User: A phenylalanine sits among aliphatic and acidic side chains on a helical face of my target, Arabidopsis histidine-containing phosphotransfer protein 4.

The target is: MTNIGKCMQGYLDEQFMELEELQDDANPNFVEEVSALYFKDSARLINNIDQALERGSFDFNRLDSYMHQFKGSSTSIGASKVKAECTTFREYCRAGNAEGCLRTFQQLKKEHSTLRKKLEHYFQASQ

My starting nanobody is: EVQLVESGGGLVQPGGSLRLSCAASGFTFGRYSYIGWVRRAPGKGEELVAYILLLLGITDYADSVKGRFTISADISKNTAYLQMNSLRVEDTAVYYCAKSEFRRKPIFGHWGQGTLVTVSS

A model of the two together, with the target as the first chain:
Amino acid sequence: MTNIGKCMQGYLDEQFMELEELQDDANPNFVEEVSALYFKDSARLINNIDQALERGSFDFNRLDSYMHQFKGSSTSIGASKVKAECTTFREYCRAGNAEGCLRTFQQLKKEHSTLRKKLEHYFQASQ
Amino acid sequence: EVQLVESGGGLVQPGGSLRLSCAASGFTFGRYSYIGWVRRAPGKGEELVAYILLLLGITDYADSVKGRFTISADISKNTAYLQMNSLRVEDTAVYYCAKSEFRRKPIFGHWGQGTLVTVSS
């Protein structure tokens, strides 16, 4: 069993395996490159959400829009735990529940950071 | 036959808006495609204005248009768009839609014929 199998059990789903099936001699680093783009973009989204939450008044429509993007890219890469937190955050946005948004965002950042570290290790080990 | 067909160009006053469309025929935009808009202005070379990676929905823009232009795509209509707001005289150019596969980045291998955007009072 590869390290990716352990990631699938908690942090990645079958969409990630589909990305790996597309890697070939013409694109030998495809999965790593797609992952890098995902983390660059999700870091931007996290930063935007951090700033929006710091302002003290919650624009739930803007927060929901950021999370829509975040959920979309997380779905495409197979980041199942991050995707689940995005879904929960969006439910709190629609309910106008600021406390739920704050709590969920902290969990999302934790799951996102854990996934990033797991994938960094995975790519180093698969050299 | 593989084609990209741009439309939506025209004459507009400064501060105005236009929406460019890029319809693909003979192929389907794949989730692993970059779709981009490139412009050529008189006396200037090519400028990559915006692109979108369909797989992740990730966009990027030239600094000169950031905040004013928005690239998007509707995969079900096999069409990409460039929404151009707050247009300036400097945006006057022929705008081309271009496609690249992820593995052939950054070189855009398929181009349309272009659509002219003129911004003047």
């Amino acid at each position: 069993m590869t390290n990716i199998g352990k990631c699938m059990q908690g942090y990645l789903d079958e969409q990630f395996m589909e990305l790996e099936e597309l890697q070939d001699d013409a694109n030998p680093n495809f999965v790593e490159e797609v992952s890098a783009l995902y983390f660059k973009d999700s870091a931007r989204l996290i930063n935007n959400i951090d700033q929006a939450l710091e302002r003290g008044s919650f624009d739930f429509n803007r927060l929901d829009s950021y999370m829509h993007q975040f959920k979309g890219s997380s779905t495409s890469i197979g980041a199942s735990k991050v995707k689940a937190e995005c879904t929960t955050f969006r439910e709190y946005c629609r309910a106008g529940n600021a406390e739920g948004c704050l709590r969920t965002f902290q969990q999302l950042k934790k799951e996102h950071s854990t996934l990033r570290k797991k994938l960094e290790h995975y790519f180093q080990a698969s050299q | 036959e593989v084609q990209l067909v741009e439309s939506g160009g025209g004459l507009v006053q400064p501060g105005g808006s236009l929406r460019l469309s890029c319809a693909a025929s003979g192929f389907t935009f794949g989730r692993y495609s970059y779709i981009g808009w490139v412009r050529r202005a008189p006396g200037k070379g090519e400028e990559l204005v915006a692109y979108i990676l369909l797989l992740l929905g990730i966009t990027d823009y030239a600094d000169s248009v950031k905040g004013r232009f928005t690239i998007s795509a509707d995969i079900s209509k096999n069409t990409a768009y460039l929404q151009m707001n707050s247009l300036r005289v400097e945006d006057t150019a022929v705008y081309y839609c271009a496609k690249s596969e992820f593995r052939r980045k950054p070189i855009f291998g398929h181009w349309g014929q272009g659509t002219l955007v003129t911004v003047s009072s």

Reply: All structures and binding effects here are computed, not measured, and may be mistaken. Numbering is sequential along each chain, with no antibody scheme. Each round changes the incumbent, the best nanobody so far.

User: Should I expect Leu53Phe with Arg104Lys to boost binding?

Reply: Yes, a boost is predicted, and both are kept. The starting nanobody has no reliable placement, but now Phe53 in CDR2 rests against target Val34 and Leu37. Lys104 in CDR3 makes no lasting contact, so the ring on this hydrophobic patch is the likelier cause, though unproven.

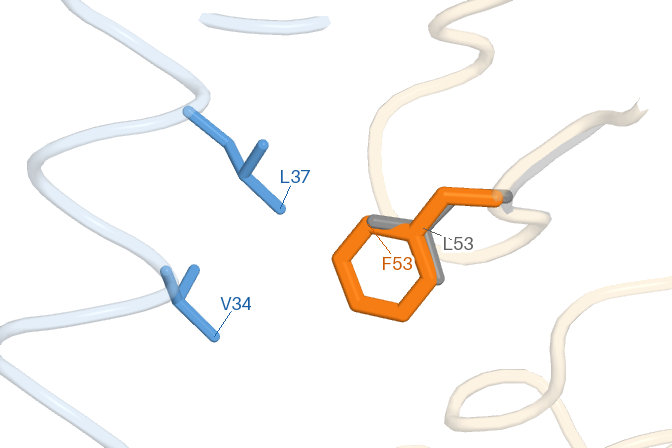
Leu53Phe beside target Val34 and Leu37, with the old side chain gray, the new orange and target residues blue. Dashes in these pictures mark polar contacts in a single prediction; only those that persist from model to model count as bonds in the text.

User: What's the binding verdict on Tyr32Arg, Ser100Gly and Arg103Pro?

Reply: Favorable: predicted binding is stronger, and all three carry forward. In CDR1, Tyr32 lies against target Leu22 and Phe30; arginine keeps Phe30, hydrogen-bonds to Leu22's backbone and forms a salt bridge with Asp24. In CDR3, Pro103 gains contact with target Glu33, while position 100 stays uninvolved. Binder Leu55 also reaches target Phe30. No single change can take the credit.

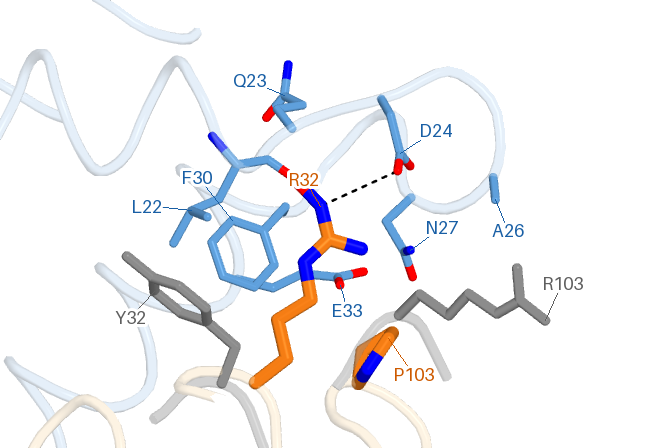
Tyr32Arg and Arg103Pro near target Leu22, Asp24, Phe30 and Glu33.

User: Can Gly109Asp be regarded as beneficial for engaging the target?

Reply: No, it is predicted to be detrimental. Neither residue holds a target contact from this CDR3 position, so the effect seems indirect. Binder Leu55 loses target Leu19 and Val34, although binder Phe53 and Leu56 gain target Phe30 and Ser76, respectively.

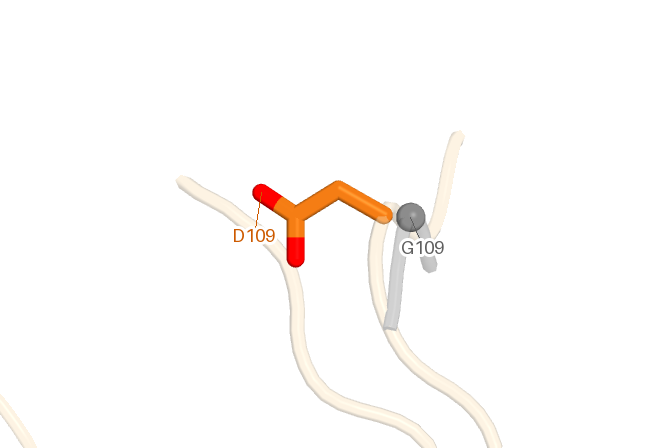
Gly109Asp, with no target residue close enough to draw.

User: Should I expect a boost from Arg32Thr with Ile58Lys?

Reply: No, expect a decline. Threonine still touches target Phe30 but gives up the hydrogen bond and salt bridge. In CDR2, lysine lies against target Leu37 and Asp41 as isoleucine does, without forming a salt bridge. Neighboring CDR2 residues lose contacts with target Phe30 and Val34.

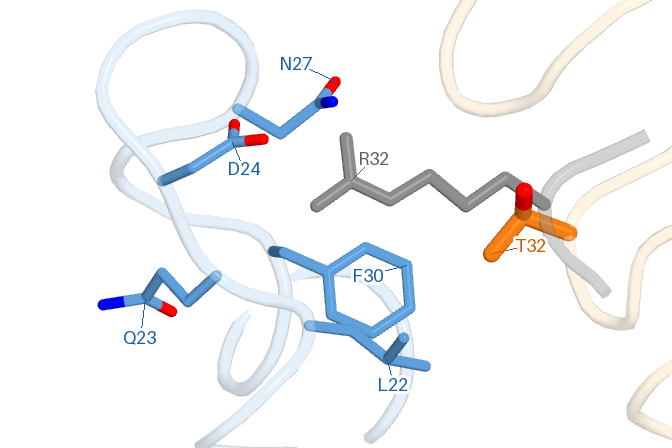
Arg32Thr near target Leu22, Asp24 and Phe30.

User: What's the verdict on Gly30Glu with Ile107Pro?

Reply: Favorable: modelled binding strengthens, making this the incumbent. Neither position, in CDR1 and CDR3 respectively, steadily touches the target before or after. The loops may stiffen, but contacts don't explain the gain.

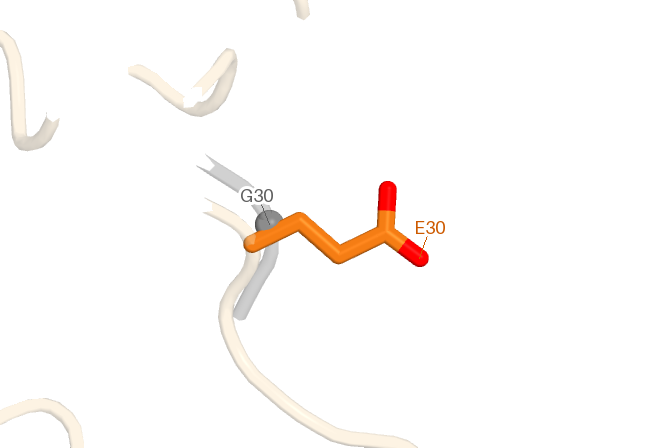
Gly30Glu, with no target residue nearby.

User: Can Leu56Phe with Ile58His be considered beneficial?

Reply: No, the prediction is severely detrimental. In CDR2, Leu56 nestles against target Val34 and Tyr38, and Ile58 against target Leu37 and Asp41. With both replaced, the nanobody has no dependable placement. Rigid rings may fit poorly here, though either change could be responsible.

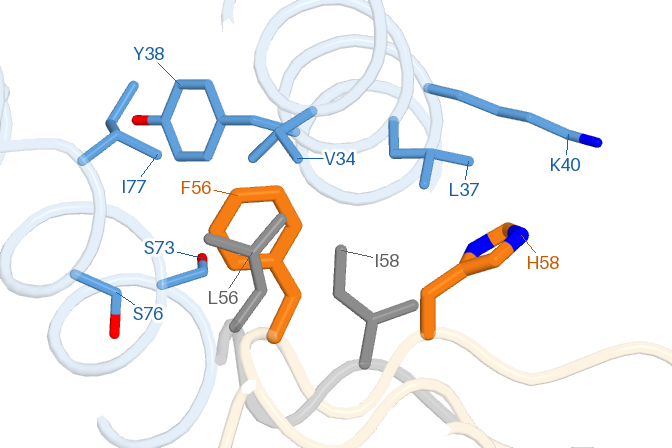
Leu56Phe and Ile58His near target Val34, Leu37 and Tyr38.

User: Should Arg32His with Phe102Gly boost binding?

Reply: No, expect it to fall. Histidine keeps the packing against target Leu22 and Phe30 but neither polar link. In CDR3, Phe102 covers target Phe30, Glu33 and Val34, whereas glycine only grazes Phe30. New hydrogen bonds from binder Arg31 to target Gln15 and Ser76 apparently don't compensate.

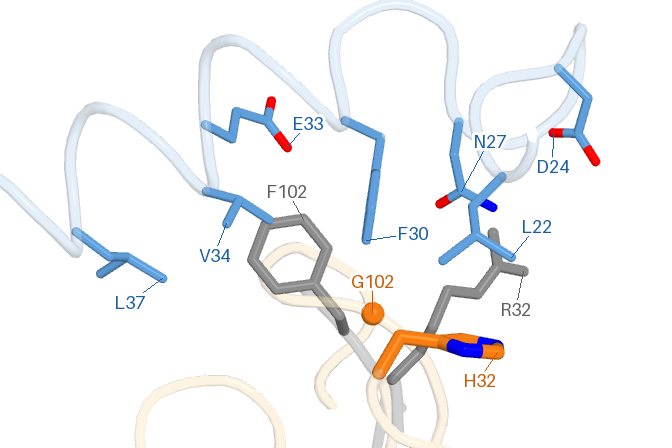
Arg32His and Phe102Gly near target Leu22, Asp24, Phe30, Glu33 and Val34.

User: What's the verdict on reverting with Arg32Tyr alone?

Reply: Indifferent: no real difference is predicted, so arginine stays. Tyrosine loses both polar links and only brushes target Phe30, while binder Phe102 gains target Leu37. This suggests the salt bridge is dispensable, and that Tyr32Arg need not explain the second round's gain.

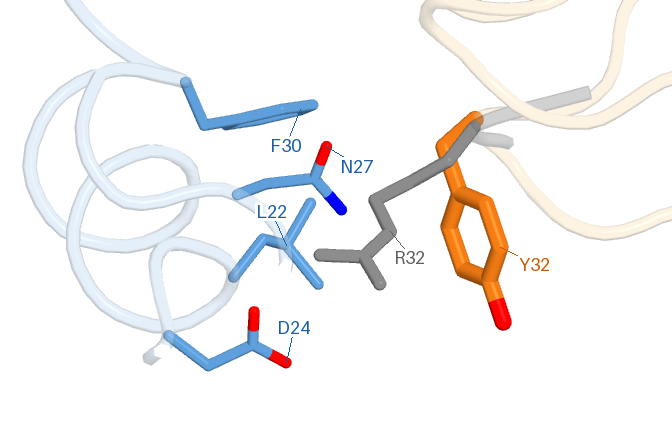
Arg32Tyr near target Leu22, Asp24 and Phe30.

User: Is Ile58Val with Pro106Gly beneficial for engagement?

Reply: No, it is modelled as detrimental. Valine retains target Leu37 and Asp41, and CDR3 position 106 has no stable contact either way. Glycine might loosen the loop, but the contacts offer no clear explanation.

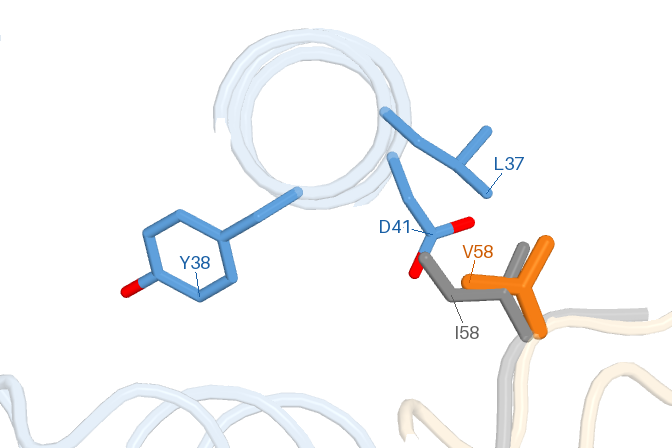
Ile58Val near target Leu37, Tyr38 and Asp41.

User: Should I expect Leu56Val with Pro103Tyr to boost binding?

Reply: No, expect a steep decline. Leu56 sits against target Val34 and Tyr38, and Pro103 skims target Asn27 and Glu33; afterward, no convincing bound arrangement emerges. Valine may be too short, or tyrosine may disturb CDR3.

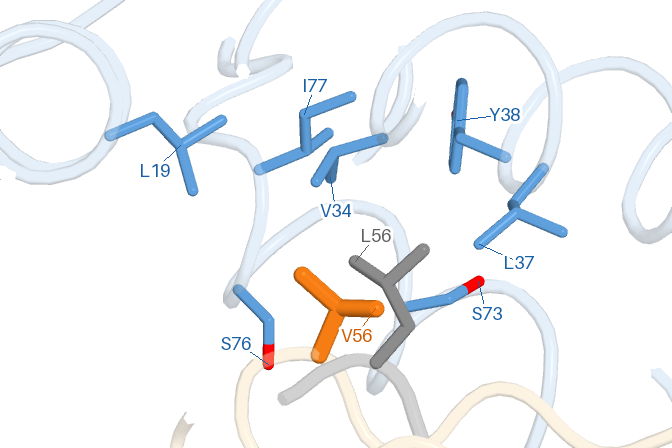
Leu56Val near target Val34, Leu37 and Tyr38.

User: What's the binding verdict on Ser33Asn?

Reply: Favorable: stronger binding is predicted, and Asn33 joins the incumbent. The gain belongs to this CDR1 change alone, yet contacts don't account for it, as neither residue consistently touches the target.

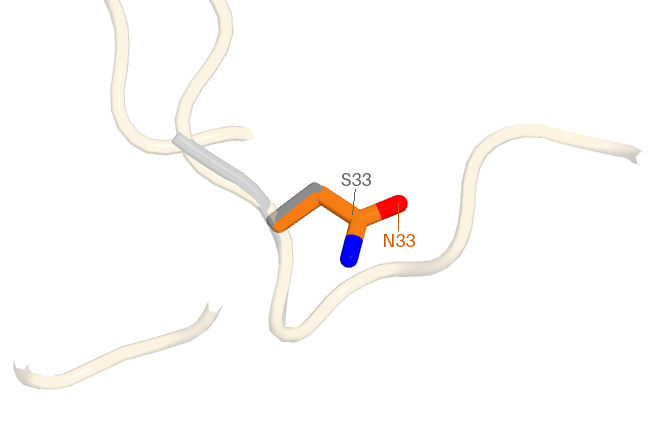
Ser33Asn, with no target residue within drawing range.

User: Can Tyr34Ser with Glu101Asn be regarded as beneficial?

Reply: No, the pair is predicted to hurt. CDR1's Tyr34 lightly touches target Leu37 and serine doesn't, while CDR3 position 101 stays out of steady contact. Binder Arg32 loses its salt bridge to target Asp24 as CDR2 gains contacts, hinting that the loops shift.

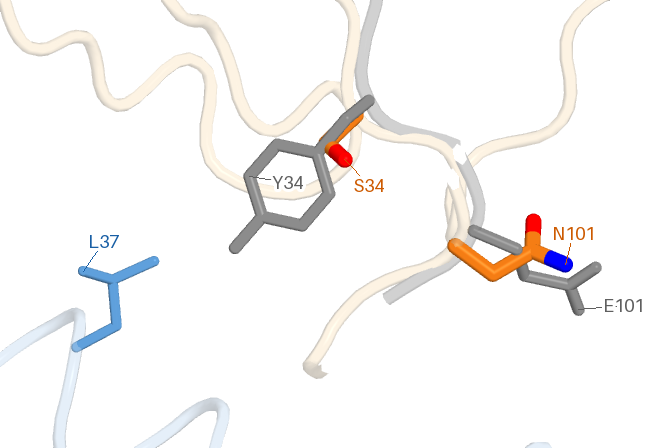
Tyr34Ser and Glu101Asn, with target Leu37.

User: Should I expect a boost from Phe102Ile?

Reply: No, expect a large drop. Isoleucine keeps target Phe30 and Glu33 but loses Val34, and added contacts from binder Leu56 and Pro103 don't rescue it. Hydrophobicity alone seems insufficient: a broad, flat ring probably spans this patch better.

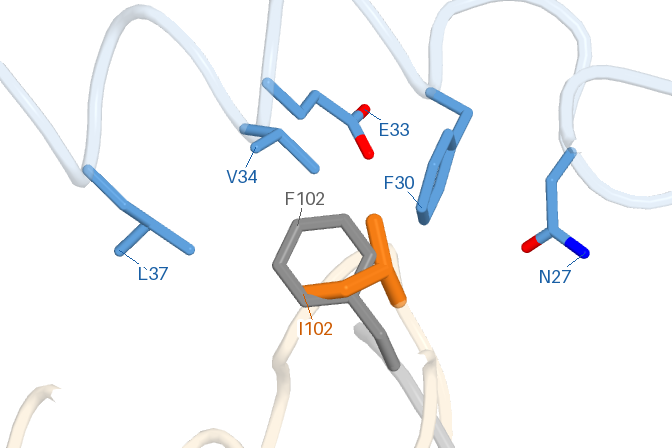
Phe102Ile near target Phe30, Glu33 and Val34.

User: What's the verdict on Phe53Asn with Ile58His?

Reply: Unfavorable: predicted binding is much weaker. The original pair covers target Val34, Leu37 and Asp41, and its replacement leaves no trustworthy placement. More polar side chains probably suit this largely greasy patch poorly. Both rounds containing Ile58His fare badly, but neither isolates it.

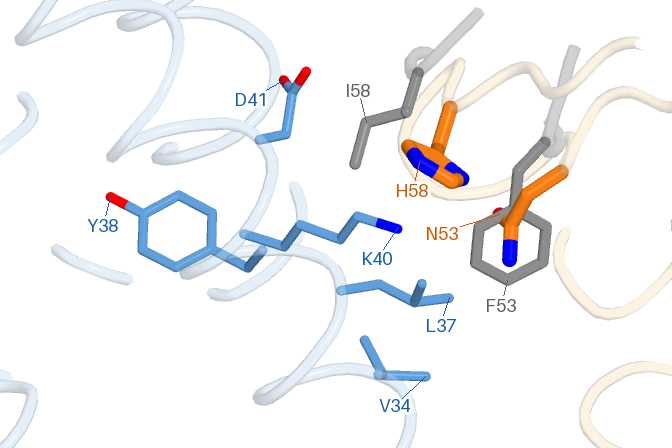
Phe53Asn and Ile58His near target Val34, Leu37 and Asp41.

User: Can Arg31Ser with Arg32Ile be counted as beneficial?

Reply: No, expect it to be detrimental. In CDR1, Arg31 grazes target Glu18 and Leu22, and serine only the latter. Ile32 keeps target Phe30 but loses Leu22 and Asp24. Binder Phe53 also loses target Val34, and binder Phe102 target Glu33. Since tyrosine is tolerated at 32, shape may matter more than charge.

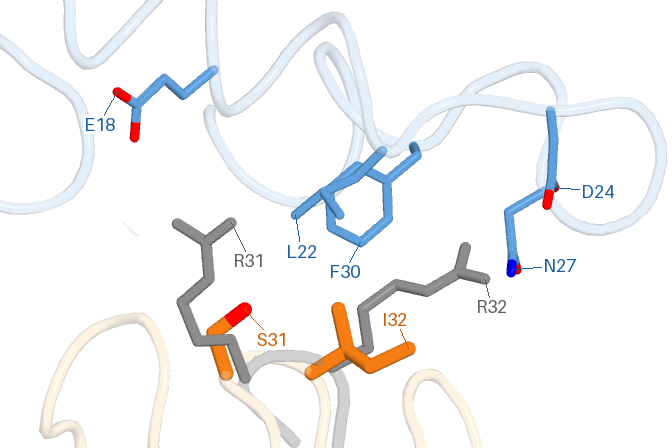
Arg31Ser and Arg32Ile near target Glu18, Leu22, Asp24 and Phe30.

User: What's the verdict on Ile58Val alone?

Reply: Indifferent: computed binding is about the same, and isoleucine stays. Valine keeps target Asp41 but loses Leu37 at little apparent cost. That points to Pro106Gly, or the combination, as the earlier pair's problem.

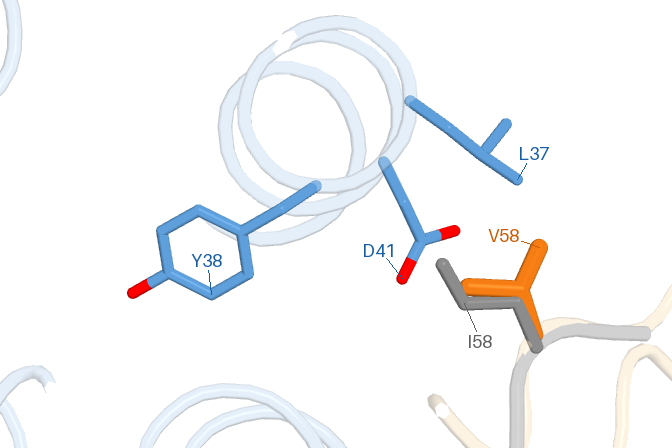
Ile58Val beside target Leu37, Tyr38 and Asp41.

User: Which design is best overall, and what does this target want?

Reply: The best is the incumbent: EVQLVESGGGLVQPGGSLRLSCAASGFTFERRNYIGWVRRAPGKGEELVAYIFLLLGITDYADSVKGRFTISADISKNTAYLQMNSLRVEDTAVYYCAKGEFPKKPPFGHWGQGTLVTVSS

It carries Gly30Glu, Tyr32Arg, Ser33Asn, Leu53Phe, Ser100Gly, Arg103Pro, Arg104Lys and Ile107Pro. It is predicted to bind far better than the start, with moderate confidence in the interface.

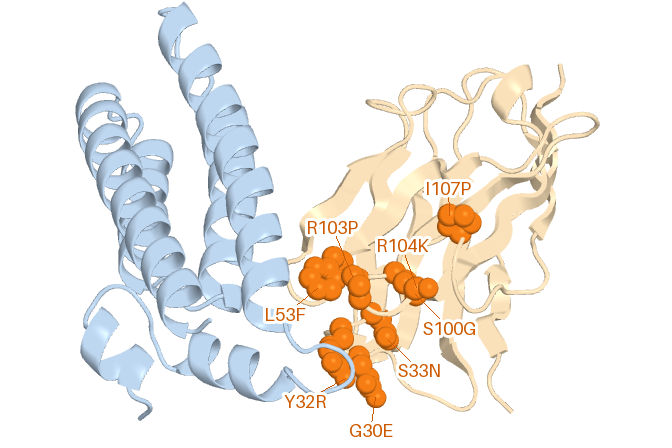
The final complex, with the target pale blue, the binder pale orange and side chains differing from the start as orange spheres.

The predictions favor hydrophobic coverage of target Phe30, Val34, Leu37 and Tyr38. The binder supplies this through aromatic Phe53 and Phe102, leucines at 55 and 56, and isoleucine or valine at 58. Leu55 also reaches target Leu19, and its backbone hydrogen-bonds to target Ser76. At binder position 32, arginine links to target Leu22 and Asp24, though tyrosine does about as well.

The clearest things to avoid in the binder are losing the ring at 102 and placing aspartate at 109. Less certainly, because the changes come paired, the predictions disfavor smaller residues at 32, polar ones at 53 or 58, resizing Leu56, and glycine at 106.